Editing a minibinder against a bacterial inorganic diphosphatase

The starting design is a helical minibinder of 74 residues, set against a bacterial inorganic diphosphatase, the enzyme that splits pyrophosphate into phosphate. Every structure and change in binding described here is a computational prediction, not an observation.

Target sequence: MDKIIGTIVKGHIDRPLGSAHPDYPDMIYPINYGYVDDVFAADGEEQDVYVFGTNEPIETFEGKVIAVYHRTNDNEDKWIVSLDGTDYSDEDILSAIEFQEQYFEGELLR

Starting design: QRRRYSKREIRTMRPAMVYMLSRMPTEAQVMRLLRRPLNRRAVRIAYRNRGKFNARGRALIERAMRVLRELERQ

Co-folded model of the target and the binder:
């Protein structure tokens, strides 16, 4: 887990900043959320990622993994990527992802 | 009709459903949500997986499942 932190990864955004969830349109994504190309989680699907460093919706990204949010009950990780390498504080990261993560138990790993 | 969802699509459906439930303080609102078969299925899936959520998420899911059971008795 800590082995990935500090590396540069590339991926795609399927929940752009400002977009609504396709099945539940009241849920608006306040941050770009997507997946890392060619990295697979335990369920066989691509590794989920929150992408920091822009106030614009994007389609693709390349950036530095600065942290991992580990959901303890779900045994699932969300990677935190910074487009410009800015090392956001724990408070800033946790606030930005709370919209989705507030219903899960997890910890931010560095 | 219901379409096949990828596992990735399901990953975001669960928190989105719970978010919607958190905005529905009344049983009548939850009942209206549950008119759609998609939402009944989503509640059953979330309930089956409720152990993956924190206490707040589980409480919302359990409430929704109670309303669903009442509807199924009618």
């Amino acid at each position: 887990m800590d082995k990935i932190i500090g590396t540069i990864v590339k991926g795609h955004i399927d929940r752009p900043l400002g977009s609504a969830h396709p099945d539940y349109p009241d849920m608006i994504y306040p941050i770009n959320y997507g997946y890392v190309d060619d990295v697979f989680a335990a369920d066989g699907e691509e590794q989920d990622v929150y992408v920091f460093g822009t106030n614009e919706p994007i389609e693709t990204f390349e950036g530095k993994v600065i942290a991992v949010y580990h959901r303890t009950n779900d045994n699932e990780d969300k990677w935190i990527v910074s487009l410009d390498g800015t090392d956001y504080s724990d408070e800033d990261i946790l606030s930005a992802i709370e919209f989705q993560e507030q219903y899960f138990e997890g910890e931010l790993l560095r | 009709q219901r379409r096949r969802y990828s596992k990735r699509e399901i990953r975001t459906m669960r928190p989105a459903m719970v978010y919607m439930l958190s905005r529905m303080p009344t049983e009548a609102q939850v009942m209206r949500l549950l008119r759609r078969p998609l939402n009944r299925r989503a509640v059953r899936i979330a309930y089956r997986n409720r152990g993956k959520f924190n206490a707040r998420g589980r409480a919302l899911i359990e409430r929704a499942m109670r309303v669903l059971r009442e509807l199924e008795r009618q």

The binder lays its first helix across the target. At one end, its Arg8 and Arg11 form salt bridges with an acidic patch made of the target's Asp14, Asp43, Asp48 and Glu76. Further along, binder residues Ala16, Met17, Tyr19 and Met20 meet the target loop running from His21 to Met27. The target's Tyr103 and Phe104 offer an aromatic surface, and the binder's Pro15, Val18, Phe53, Asn54, Arg56 and Leu60 gather around it.

Each mutant is compared with the template, meaning the best design so far. All edits are to the binder.

Mutant 1. Arg11→Asn replaces a first-helix arginine that forms salt bridges with target Asp43, Asp48 and Glu76 and a hydrogen bond to the backbone of Glu46. In the prediction, the mutant looks like a worse binder than the template. Asn11 manages only a hydrogen bond to target Asp43. A short, neutral side chain probably lacks both the reach and the charge to serve this acidic patch.

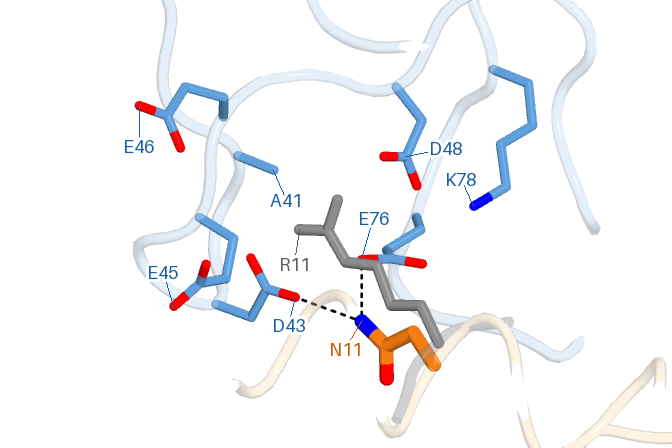
Arg11→Asn near target Asp43, Asp48 and Glu76, with the old side chain in gray, the new one in orange and target residues in blue. Only one of the repeated predictions is pictured each time, with dashes for its possible hydrogen bonds; some don't hold up in repeat predictions, and the text doesn't count them.

Mutant 2. Lys7→Arg/Met17→Leu changes a lysine that rests on target Asp43 and Glu45 and a methionine that lies against target Tyr24. Neither the mutant nor the template is predicted to be the better binder. Arg7 keeps the lysine's hydrogen bond to the target backbone at Asp43, and Leu17 still meets target Tyr24. Similar chemistry seems to do similar work, and the template stays.

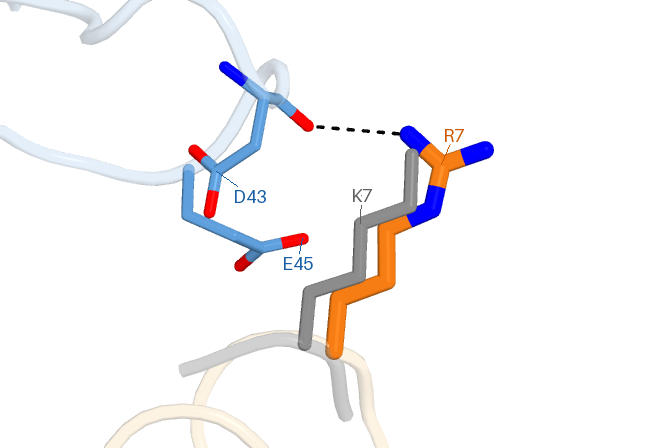
Lys7→Arg beside target Asp43 and Glu45.

Mutant 3. Arg23→Asn/Arg56→Asn removes two arginines. The first only grazes target Asp26, while the second hydrogen-bonds to target Gln102 and leans on Tyr103. The modelled hold on the target is neither tighter nor looser. Neither asparagine makes a lasting contact, which suggests that these arginines contribute little here. The edits are not kept.

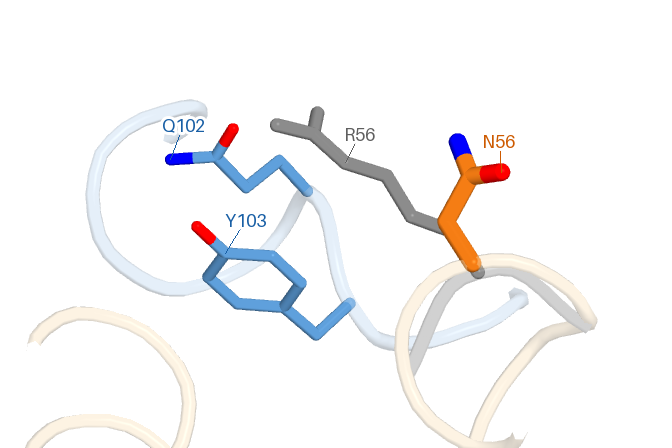
Arg56→Asn with target Gln102 and Tyr103.

Mutant 4. Met20→Ser shortens a first-helix side chain that lies against target Tyr24 and Asp26. This mutant is expected to bind more avidly than the template, and takes its place. Ser20 still touches target Tyr24, and binder Tyr5 gains a hydrogen bond to target Asp23, though some hydrogen bonds elsewhere are lost. A small polar residue may sit more comfortably than methionine beside this acidic loop.

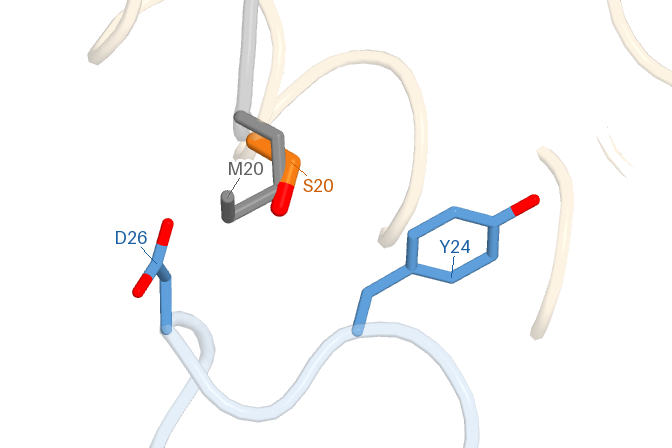
Met20→Ser next to target Tyr24 and Asp26.

Mutant 5. Thr12→Glu/Met17→Gln alters a threonine that hydrogen-bonds to target Arg15 and His21, along with the methionine on target Tyr24. With both introduced, predicted affinity holds steady, so the template is unchanged. Glu12 forms a salt bridge with target Arg15 but also comes close to the negative charges of Asp14 and Asp48, and the effects may cancel. Gln17 keeps the contact with target Tyr24.

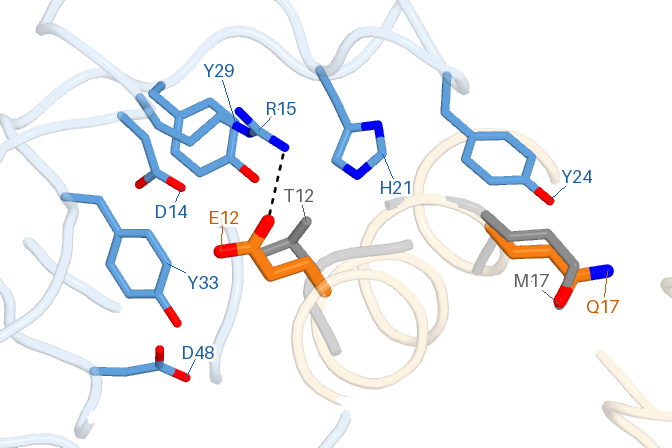
Thr12→Glu/Met17→Gln among target Asp14, Arg15, His21, Tyr24 and Asp48.

Mutant 6. Met17→Leu, now on its own, swaps the flexible side chain against target Tyr24 for a branched one. The edit is computed to be neutral for binding and is not carried forward. Leucine rests on the same ring, which apparently accepts a range of partners.

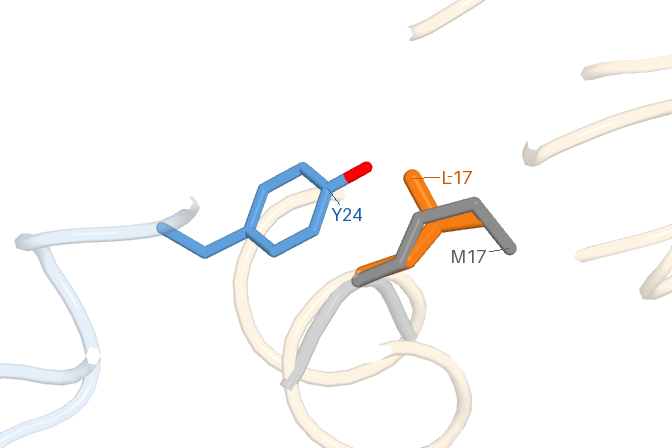
Met17→Leu beside target Tyr24.

Mutant 7. Glu27→Asp/Arg56→Lys pairs a second-helix position that has no stable target contact with the fourth-helix arginine on target Gln102 and Tyr103. As modelled, the mutant looks like a better binder and becomes the template. Lys56 makes the same contacts as the arginine, and Asp27 stays off the interface. Elsewhere, binder Lys7 regains its hydrogen bond to target Asp43, while binder Arg11 loses its salt bridge to target Glu76. The contacts do not clearly explain the gain, and neither edit can be credited alone.

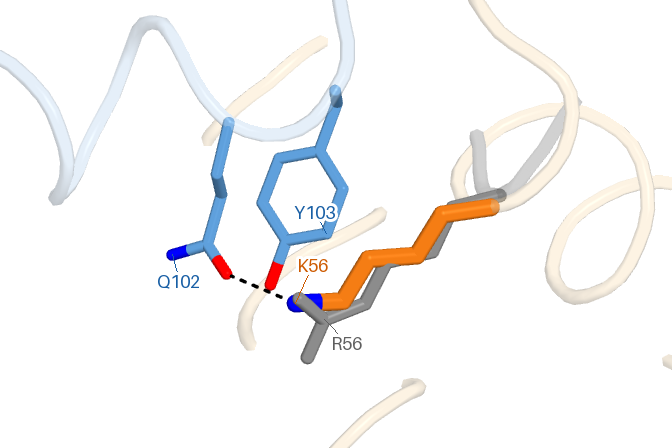
Arg56→Lys with target Gln102 and Tyr103.

Mutant 8. Asn54→Gln/Lys56→His changes that new lysine and a loop asparagine that hydrogen-bonds to the target backbone at Gln102, Tyr103 and Phe104. Of the two designs, the better predicted binder is the template, by a wide margin. The mutant cannot be placed reliably on the target. Glutamine's extra length may spoil the close fit to the backbone, but the histidine could also be responsible.

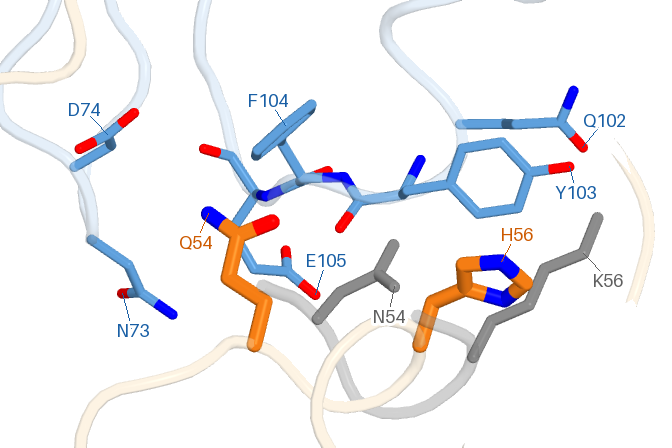
Asn54→Gln/Lys56→His, laid onto the earlier design's pose, near target Gln102, Tyr103 and Phe104.

Mutant 9. Phe53→Tyr/Asn54→Ser edits the same asparagine and its loop neighbour, whose ring lies against target Tyr103 and Phe104. The predicted grip is neither tighter nor looser, and the template stays. Tyr53 touches only Phe104 of that target pair, while Ser54 hydrogen-bonds to the target backbone at Gln102 and Tyr103. A compact polar side chain seems able to cover much of the asparagine's job.

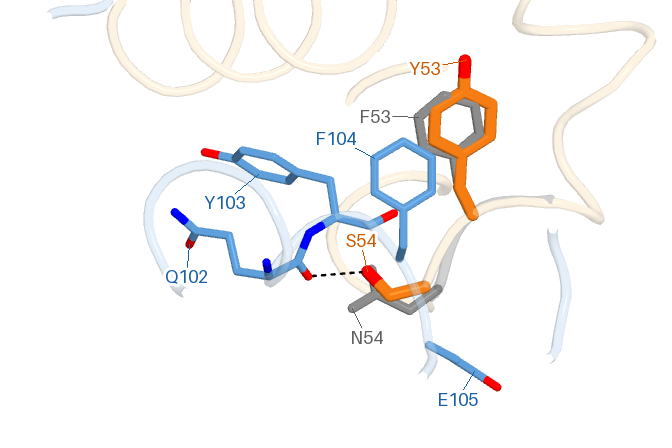
Phe53→Tyr/Asn54→Ser alongside target Gln102, Tyr103, Phe104 and Glu105.

Mutant 10. Phe53→Leu puts a branched hydrophobic side chain in place of the ring against target Tyr103 and Phe104. The mutant is expected to bind far less avidly than the template. Leu53 keeps target Phe104 and loses Tyr103, but so did tyrosine in the previous mutant, with no overall penalty. The likelier cause is therefore the loss of a broad, flat aromatic face.

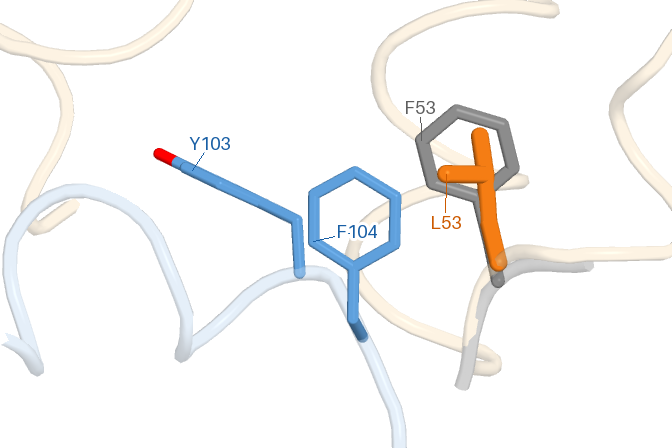
Phe53→Leu with target Tyr103 and Phe104.

Mutant 11. Val18→Met/Lys52→Met replaces a valine touching target Tyr103 and a third-helix lysine that forms a salt bridge with target Asp74. With these edits in place, computed affinity is about level, and neither is kept. Each methionine touches its predecessor's partner, but the salt bridge is gone. Either that bridge is worth little or other changes make up for it.

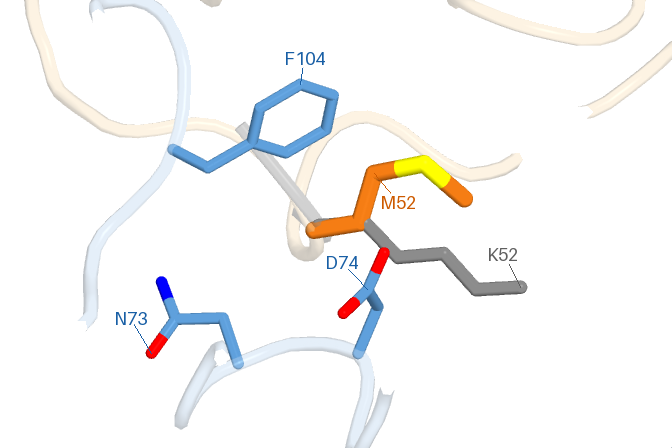
Lys52→Met near target Asn73, Asp74 and Phe104.

Mutant 12. Ser6→Asn/Tyr19→His changes a loop serine that just brushes target Glu45 and a first-helix tyrosine that rests on target Asp26 and Met27. The pair is predicted to hurt binding badly, and no dependable bound arrangement emerges. Tyrosine had the more substantial contacts, so its replacement by a smaller, more polar ring is the main suspect, although the edits are not separated.

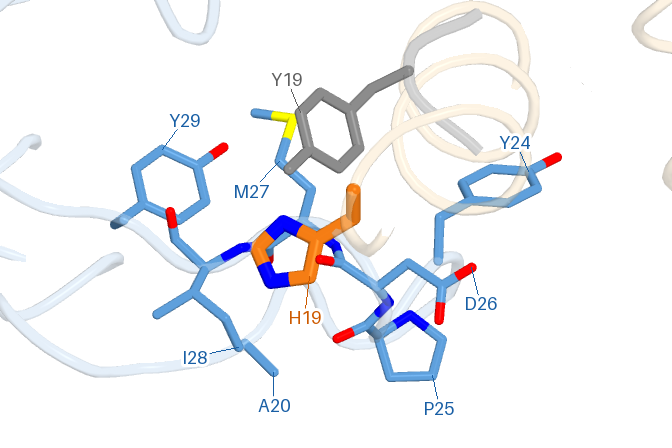
Tyr19→His, laid onto the earlier design's pose, beside target Tyr24, Asp26 and Met27.

Mutant 13. Val18→Leu/Phe53→Tyr edits two residues that touch target Tyr103, the second of which also meets Phe104. The prediction makes this mutant look like a better binder, and it becomes the template. Leu18 lies against target Tyr103 and Tyr53 against target Phe104, while the binder backbone at Lys7 and Arg8 gains hydrogen bonds to target Glu45. Leucine may fill the space better than valine, but neither edit is tested alone.

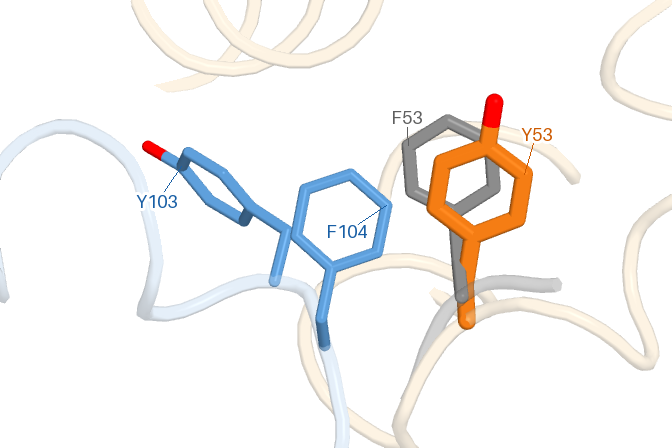
Phe53→Tyr with target Tyr103 and Phe104.

Mutant 14. Tyr19→Asn/Arg23→Tyr removes the ring on target Asp26 and Met27 and adds one a helical turn later, where arginine now touches target Asp26. Between mutant and template, the template is computed to be much the better binder. Neither new residue holds a contact, and the binder shifts on the target. A tyrosine at 23 apparently cannot stand in for one at 19.

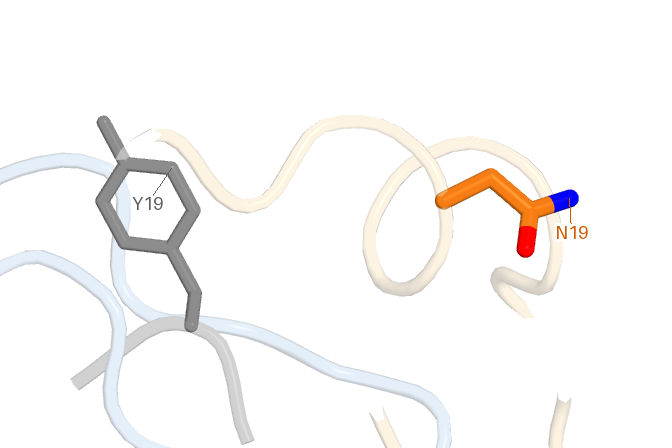
Tyr19→Asn, with the old binder laid onto the new pose and no target residue close enough to draw.

Mutant 15. Tyr5→Phe/Ser20→Asp changes a loop tyrosine that hydrogen-bonds to target Asp23 and a serine that now only skims target Tyr24 and Asp26. The modelled hold is much the same, so the template stays. Phe5 loses the hydrogen bond, and Asp20 touches target Tyr24 while sitting near the like charge of Asp26. This fits the idea that position 20 is comfortable with short polar residues.

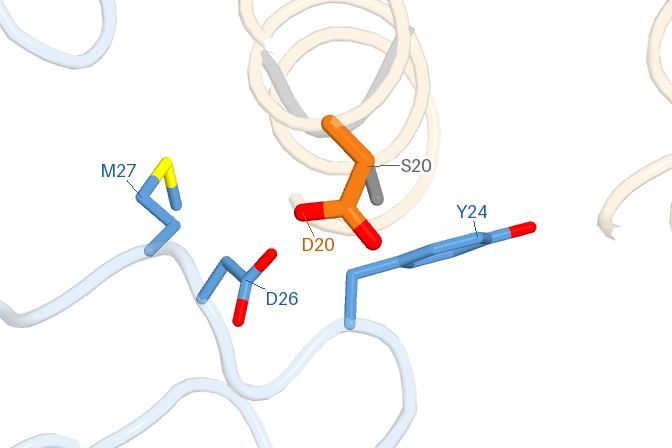
Ser20→Asp near target Tyr24, Asp26 and Met27.

Mutant 16. Met17→Phe brings an aromatic ring to the position facing target Tyr24. The mutant is expected to bind about as well as the template and is not kept. Phe17 makes the same contact as methionine, leucine and glutamine did, so the exact side chain seems to matter little.

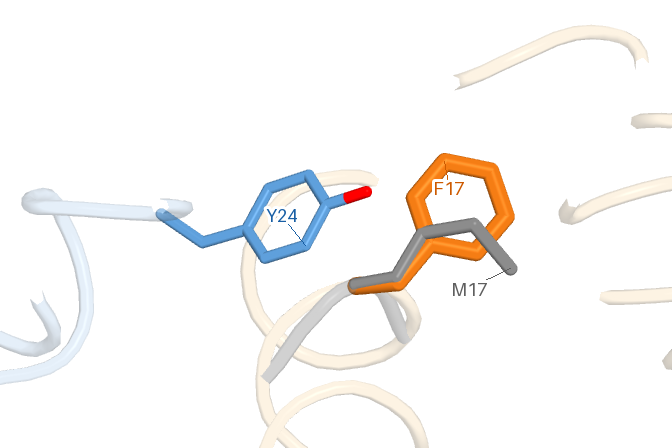
Met17→Phe beside target Tyr24.

Mutant 17. Leu18→Phe/Tyr19→Leu changes the leucine on target Tyr103 and the tyrosine on target Asp26 and Met27. With the pair introduced, predicted affinity falls sharply. Neither new side chain stays in contact, and the binder also loses hydrogen bonds to target Glu45. Phenylalanine may be too bulky at 18, though the result also matches the other mutants that give up Tyr19.

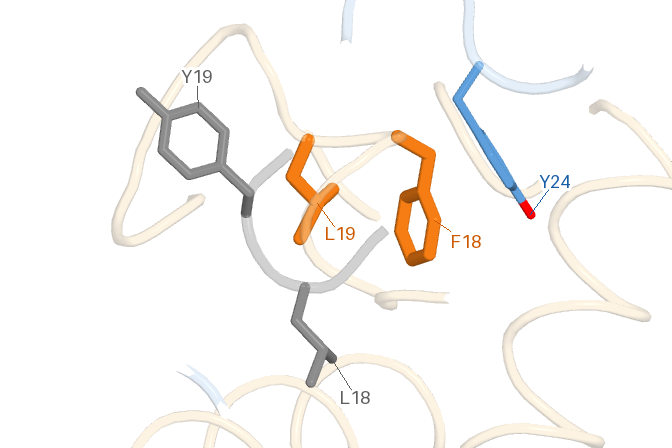
Leu18→Phe/Tyr19→Leu near target Tyr24, with the old binder laid onto the new pose.

Mutant 18. Tyr53→Met/Leu60→Phe replaces the ring against target Phe104 and a fourth-helix leucine against target Tyr103. The change is predicted to hurt binding. Both new residues keep those partners, but binder Arg14 loses salt bridges to target Asp74 and Glu76. The missing ring at 53 is a plausible cause, although added bulk at 60 may contribute.

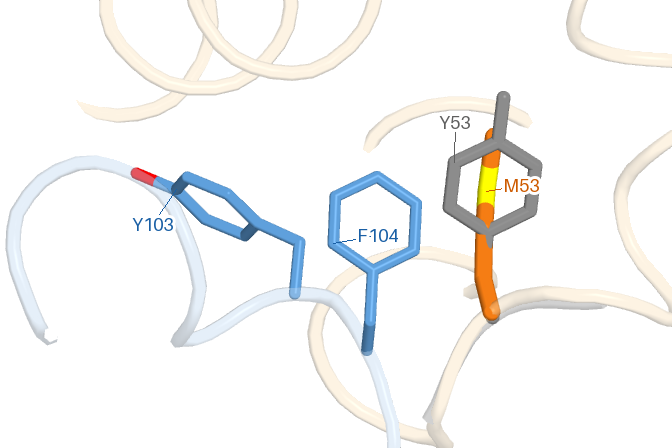
Tyr53→Met with target Tyr103 and Phe104.

The best design overall is mutant 13, which carries Val18→Leu/Met20→Ser/Glu27→Asp/Phe53→Tyr/Arg56→Lys. It is predicted to bind far better than the starting design, and its interface is modelled with confidence.

Final design: QRRRYSKREIRTMRPAMLYSLSRMPTDAQVMRLLRRPLNRRAVRIAYRNRGKYNAKGRALIERAMRVLRELERQ

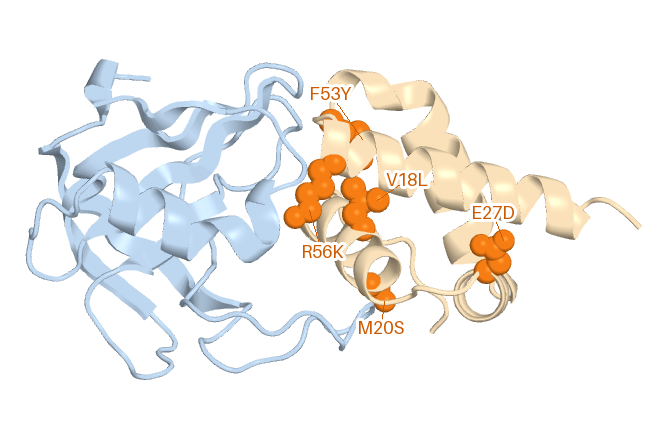
The whole final complex, with the target in pale blue, the binder in pale orange and side chains that differ from the start as orange spheres.

The predictions favor a binder that meets the target's acidic patch with long, positive side chains. Binder Arg11 has the direct evidence, while Arg8 and Arg14 form salt bridges but are never edited. Against the target loop around Asp26 and Met27, they favor tyrosine at binder position 19 and a short polar residue at 20. Every mutant lacking Tyr19 fares far worse, though each carries a second edit.

Around target Tyr103 and Phe104, the favored binder has an aromatic ring at 53, a compact hydrogen-bonding residue such as asparagine or serine at 54, and aliphatic side chains at 18 and 60, both leucine in the best design. Position 17 accepts everything tried. The predictions argue against trading Arg11 for a short neutral residue, replacing Tyr19 or removing the ring at 53, and, less certainly, against lengthening residue 54 or placing phenylalanine at 18 or 60.